# Editing a nanobody against the HicA toxin

The starting design was a 126-residue nanobody (VHH) that sat with all three CDR loops against HicA, the toxin of a toxin-antitoxin pair from Pseudomonadota.

Target sequence: MKVRHKSTLHAVFRRPTHGGIVFAEIESLIVALGGEVREGAGSRVAFELNGSRRYLHRPHPGKDAKKYQVEEVREWFIELGVTP

Starting design: QVQLQESGGGLVQAGGSLRLSCAASGGTSSIQMMAWFRQAPGKAREFAAGIALVLDSTDYEDSVKGRFTISRDNAKNTMYLQMNSLKPEDTAVYYCAALGQYNLNLLRNEGAYDYWGKGTQVTVSS

Predicted structure:
């Protein structure tokens, strides 16, 4: 479990931005850090962590987060002190 | 509510070793970071070592780096501080602290920690 979450966090911070991160792995990482993932309408999800909230759409088709989503999560994690 | 209890302090000669323990009980699944702070006589309480639990990231105050090792046994909900090559300036009350938020910007920040033990005395004779 820790190895997988550590790998996901490192992947989120990789430069250039990683295009192959499975969106569900980001969700799992947020939950492991004490956050919450809430379902919205359609593909929309709310991520809550450290008293802060962000909204993203699960990718379709496919399972990989889009690069702009990874960048948004990276900047959010930096703001929250969630760094490798 | 999380409760923390330190043990393992005592009197030791310079160059010696001690291992401190911090047993956590209560709502321990909410703990995301833990740390040891120490307060020397007449000084403010200062960060010594910390661990962020999901990723096992560790950090040490410069004066203890290479001599102290922080670790955790998740099965026992216990954090340890192995203190080697002890010096008289390591003499202090050592406090265990816990925080329910994963935020490495706060790892060294005394004011961010929600839960505190009562402390254990470490005395290093010259």
């Amino acid at each position: 479990m820790k190895v997988r979450h550590k790998s996901t966090l490192h992947a989120v911070f990789r430069r250039p931005t990683h295009g192959g991160i499975v969106f569900a792995e980001i969700e799992s990482l947020i939950v492991a850090l004490g956050g919450e993932v809430r379902e919205g309408a359609g593909s929309r999800v709310a991520f809550e962590l450290n008293g802060s909230r962000r909204y993203l759409h699960r990718p379709h088709p496919g399972k990989d987060a889009k690069k702009y989503q990874v960048e948004e999560v990276r900047e959010w994690f930096i703001e929250l002190g969630v760094t490798p | 509510q999380v409760q923390l209890q330190e043990s393992g302090g005592g009197l030791v000669q310079a160059g010696g070793s001690l291992r401190l323990s911090c047993a956590a009980s209560g709502g321990t699944s909410s703990i995301q970071m833990m740390a040891w702070f120490r307060q020397a006589p007449g000084k403010a309480r200062e960060f010594a070592a910390g661990i962020a639990l999901v990723l096992d990231s560790t950090d040490y105050e410069d004066s203890v780096k290479g001599r102290f090792t922080i670790s955790r046994d998740n099965a026992k909900n216990t954090m340890y501080l192995q203190m080697n090559s002890l010096k008289p300036e390591d003499t202090a009350v050592y406090y265990c602290a816990a925080l329910g938020q994963y935020n490495l910007n706060l790892l060294r920040n005394e004011g961010a920690y929600d839960y505190w033990g009562k402390g254990t005395q470490v005395t290093v004779s010259s």

All structures and effects on binding were computed with a model, not measured. Residues are numbered sequentially along each chain, without an antibody scheme.

In CDR1, Q32 rested on target L33. In CDR2, V54, L55 and D56 lay against the target helices carrying K2, H5, K6, L9, A32 and L33. CDR3 residues Q101 to L104 met target L33, N50, L80 and G81. Each edit was made to the parent sequence, meaning the best design at that point.

Step 1. Y102L replaced a CDR3 tyrosine that lay against target L33 and hydrogen-bonded through its backbone to target N50. The variant was a poorer predicted binder. Leucine kept the backbone bond but touched target V82 instead of L33, and the pose shifted, costing binder Q32, V54 and L55 some packing. The tyrosine probably helped seat the whole nanobody.

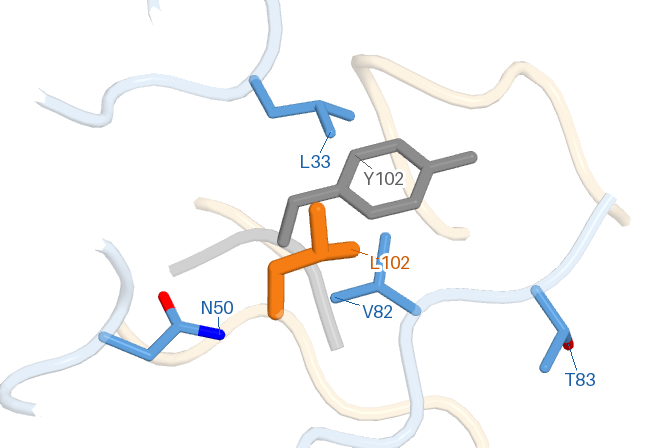
Y102L beside target L33, N50, V82 and T83, with the old side chain gray, the new one orange and target residues blue. Here and below, any dashes link polar atoms that lie close in one sampled model; a bond that most other predictions lack is treated as absent in the text.

Step 2. L104V shortened a CDR3 residue whose backbone bonded to that of target G81. Predicted affinity was about the same, and the parent sequence stayed. The bond, which needs no particular side chain, survived, while gains and losses in the other loops may have offset each other.

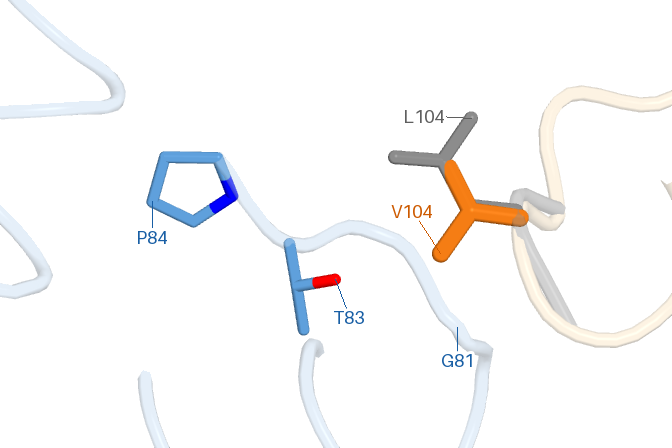
L104V with target G81, T83 and P84.

Step 3. Y102R put arginine in place of the ring lying on target L33. This was expected to reduce affinity sharply. The nanobody could not be placed reliably, so its contacts were unknown. A flexible, charged chain was presumably a poor substitute on this hydrophobic patch.

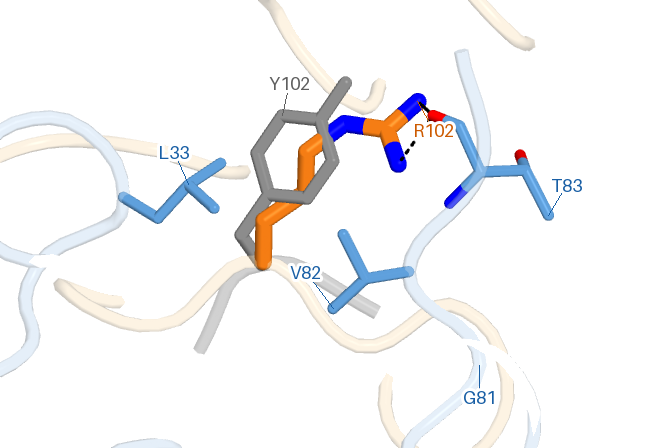
Y102R with target L33, G81, V82 and T83.

Step 4. D56S removed the CDR2 carboxylate that formed a salt bridge with target K2. Predicted binding hardly changed. Serine made no lasting contact with HicA, suggesting that the bridge had contributed little, as is common for charge pairs exposed to water.

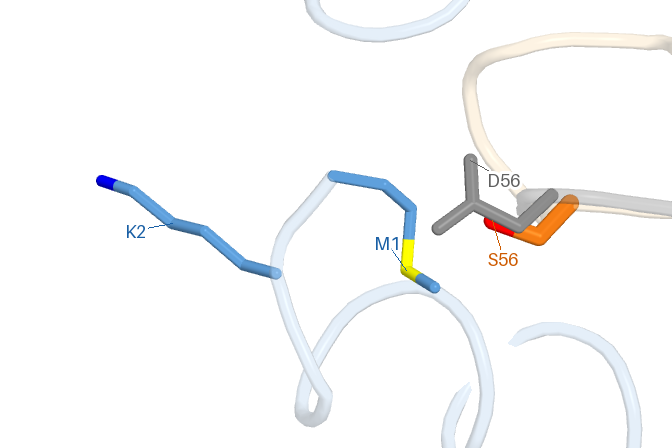
D56S with target M1 and K2.

Step 5. N103F exchanged the CDR3 asparagine that hydrogen-bonded to the backbone of target L80 for phenylalanine. The result was a far poorer predicted binder, with no dependable binding geometry. Losing the amide's bond, adding a bulky ring, or both could have been responsible.

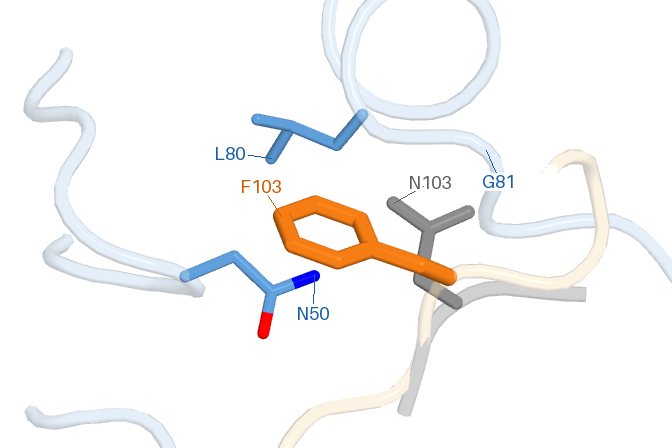
N103F with target N50, L80 and G81.

Step 6. Q32R introduced a positive charge where the CDR1 glutamine leaned on target L33. Expected affinity stayed level. Arginine kept that contact and added a hydrogen bond to the same residue's backbone, apparently too little to matter.

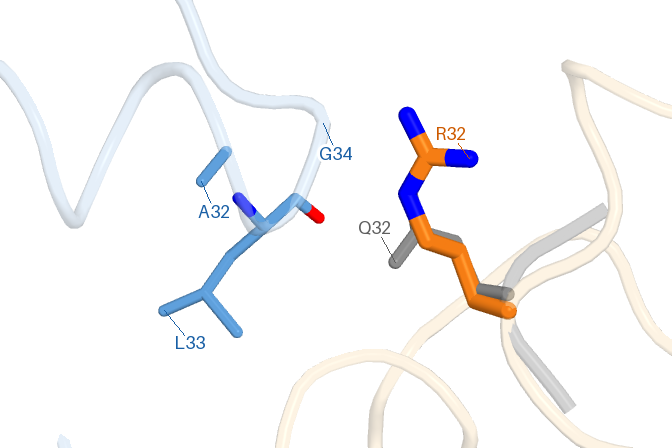
Binder Q32R with target A32, L33 and G34.

Step 7. G100L added a side chain at a CDR3 position that had no consistent contact with HicA. The variant was about as good a predicted binder as the parent sequence. Leucine did not engage the target either, which likely explained the indifference.

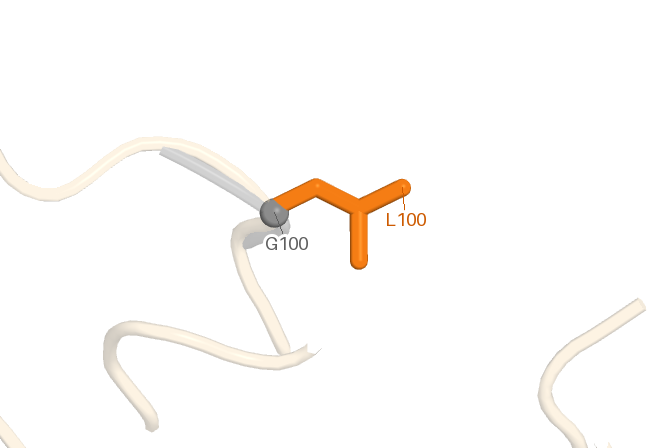
G100L, with no target residue near enough to be drawn.

Step 8. L104T placed a small polar side chain on the residue paired with the backbone of target G81. The edit was expected to reduce affinity. Threonine kept the pairing and even added a hydrogen bond to that backbone, so the contacts did not explain the decline. Stripping water from its hydroxyl may have cost more than the bond returned.

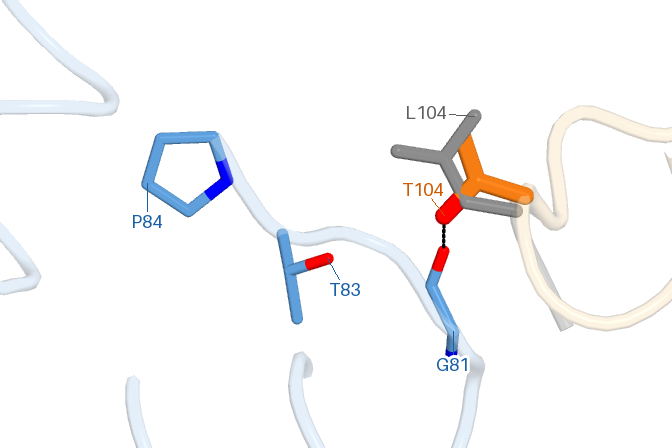
L104T with target G81, T83 and P84.

Step 9. L55V trimmed the CDR2 leucine that sat against target H5, K6 and L9. It gave a better predicted binder, which became the parent sequence. Valine touched target K6, L9 and P84, spanning the first helix and the C-terminus. Binder Q32 and Y102 gained hydrogen bonds to the backbones of target A32 and T83, respectively. Binder V54 traded target A32 for M1, and the D56 salt bridge disappeared. The shorter side chain may have let the loops settle more favorably.

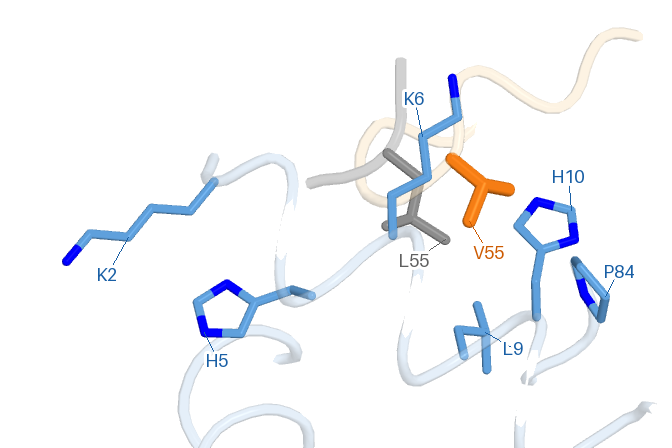
L55V with target H5, K6, L9 and P84.

Step 10. V54L lengthened the neighboring CDR2 residue, which by then touched target M1 and L33. This edit was expected to enhance affinity and was carried forward. Leucine kept target L33 and reached H5, which position 55 had given up. Packing across both helices probably accounted for the gain, even though framework R72 of the binder now lay near the similarly charged target K2.

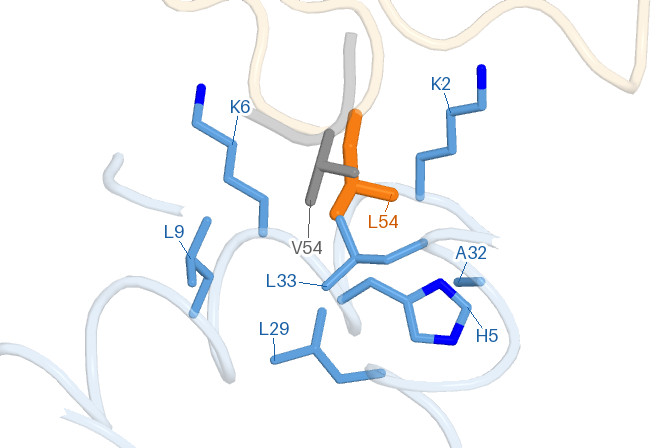
V54L with target K2, H5, L29, A32 and L33.

Step 11. L104F put an aromatic ring in place of a leucine that bonded to target G81 and now also rested on target T83. The variant was a poorer predicted binder. Phenylalanine retained the backbone bond but not the packing on T83, a plausible cause of the drop.

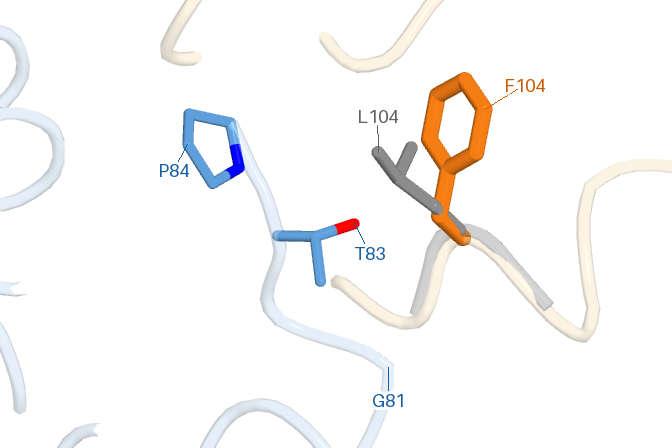
L104F with target G81, T83 and P84.

Step 12. N105W enlarged a CDR3 residue that only grazed target I78 and G81. Predicted affinity was essentially unchanged, and the edit was not kept. Tryptophan lay on target G81 and hydrogen-bonded to the backbone of I78 and E79, but these peripheral contacts seemed to add little.

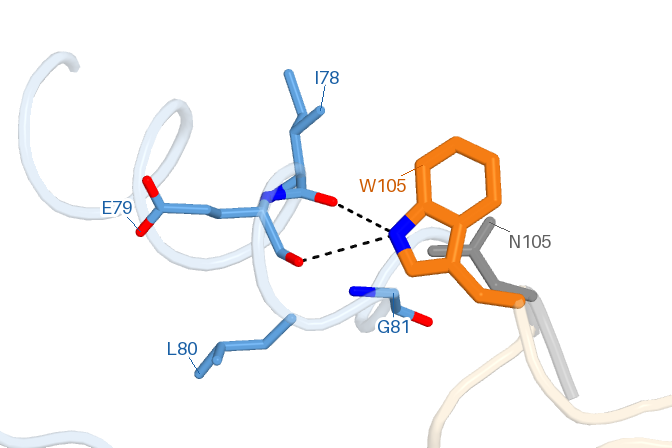
N105W with target I78, E79, L80 and G81.

Step 13. Y102F removed the hydroxyl from a tyrosine that now contacted target L33, V82 and T83 and hydrogen-bonded to the T83 backbone. The change was expected to reduce affinity. Phenylalanine preserved the packing on target L33 and V82 and the backbone bond to N50, but lost both interactions with T83. That pointed to the hydroxyl as a useful anchor.

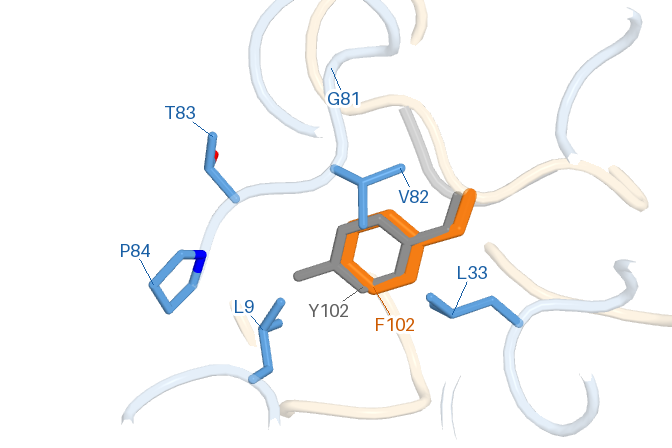
Y102F with target L33, V82 and T83.

Step 14. L104W substituted tryptophan for the leucine that bonded to target G81 and rested on T83. The variant was a better predicted binder and took over as the parent sequence. Tryptophan kept both contacts and added a hydrogen bond to the backbone of target T83. Its indole offers a broad surface together with an NH donor, which may be why it helped where phenylalanine and threonine had not.

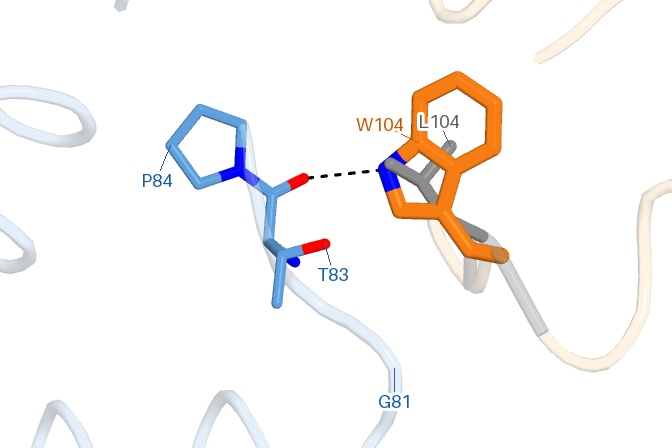
L104W with target G81, T83 and P84.

Step 15. Y102M swapped the tyrosine on target L33, V82 and T83 for a flexible hydrophobic chain. A large reduction in affinity was expected, and no trustworthy pose emerged. Hydrophobicity alone apparently could not stand in for a rigid ring tipped with a hydroxyl.

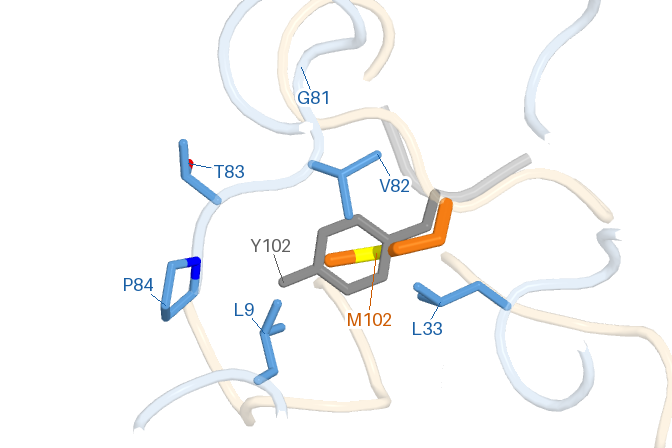
Y102M laid onto the earlier design's pose, with target L33, V82 and T83.

Step 16. V55G deleted the side chain that sat against target K6 and P84. This made a much poorer predicted binder. Glycine only brushed target K6, L9 and P84. Binder S57 gained a bond to the backbone of target P84, but W104 lost its bond to target T83. An unfilled space and a looser loop were likely causes.

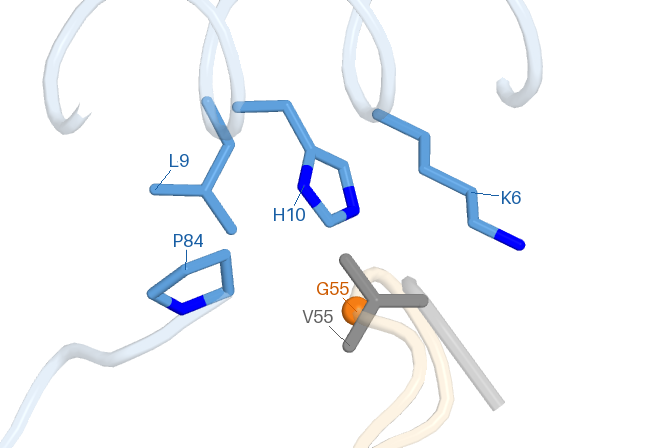
V55G with target K6, L9, H10 and P84.

Step 17. V55L restored the original leucine in place of the valine touching target K6 and P84. The reversal was expected to reduce affinity. Leucine added target L9 to those contacts, but binder L54 lost its packing on target H5, and Y102 its packing on target T83. The extra length seemed to come at the expense of other residues' fit.

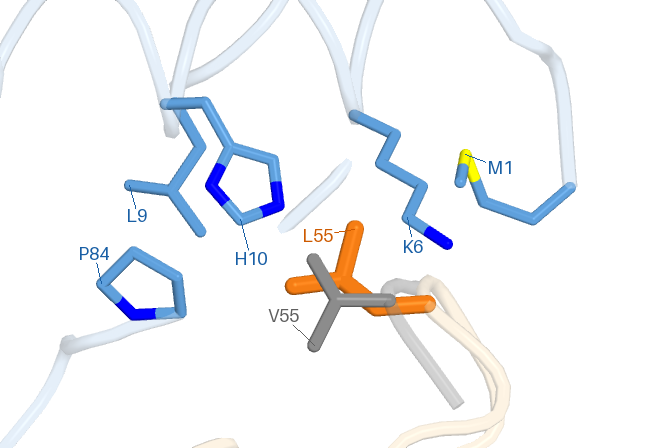
V55L with target K6, L9, H10 and P84.

The best design was the one from step 14, carrying V54L, L55V and L104W. It was a far better predicted binder than the starting design, and its interface was modelled with confidence.

Final design: QVQLQESGGGLVQAGGSLRLSCAASGGTSSIQMMAWFRQAPGKAREFAAGIALLVDSTDYEDSVKGRFTISRDNAKNTMYLQMNSLKPEDTAVYYCAALGQYNWNLLRNEGAYDYWGKGTQVTVSS

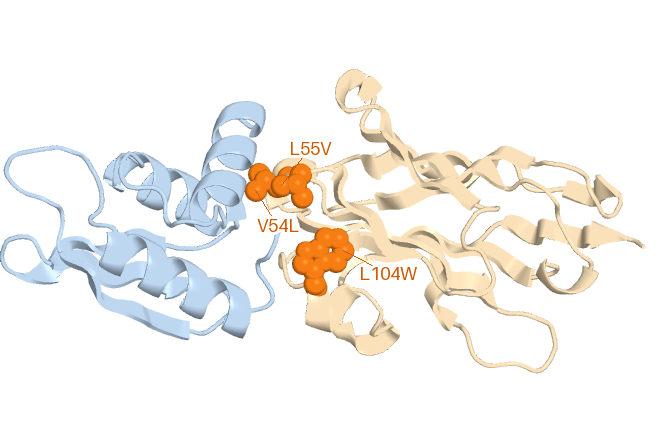
The whole final complex, with HicA pale blue, the nanobody pale orange and side chains that differ from the start as orange spheres.

Against HicA, the predictions favored a CDR3 that hydrogen-bonded to the target's C-terminal backbone while packing beside it. Binder position 102 did best as tyrosine, with its ring on target L33 and V82 and its hydroxyl at T83. Asparagine at 103 bonded to target L80, although only phenylalanine was compared with it. Position 104 did best as tryptophan, which paired with target G81 through its backbone and both packed on and bonded to T83.

In CDR2, the predictions favored closely sized hydrophobic side chains: leucine at 54 to span target H5 and L33, and valine at 55 against target K6 and P84. The salt bridge from binder position 56 appeared dispensable, and the larger residues tried at 32, 100 and 105 brought no predicted benefit. The edits to avoid were replacement of Y102, phenylalanine at 103, threonine or phenylalanine at 104, and glycine or leucine at 55.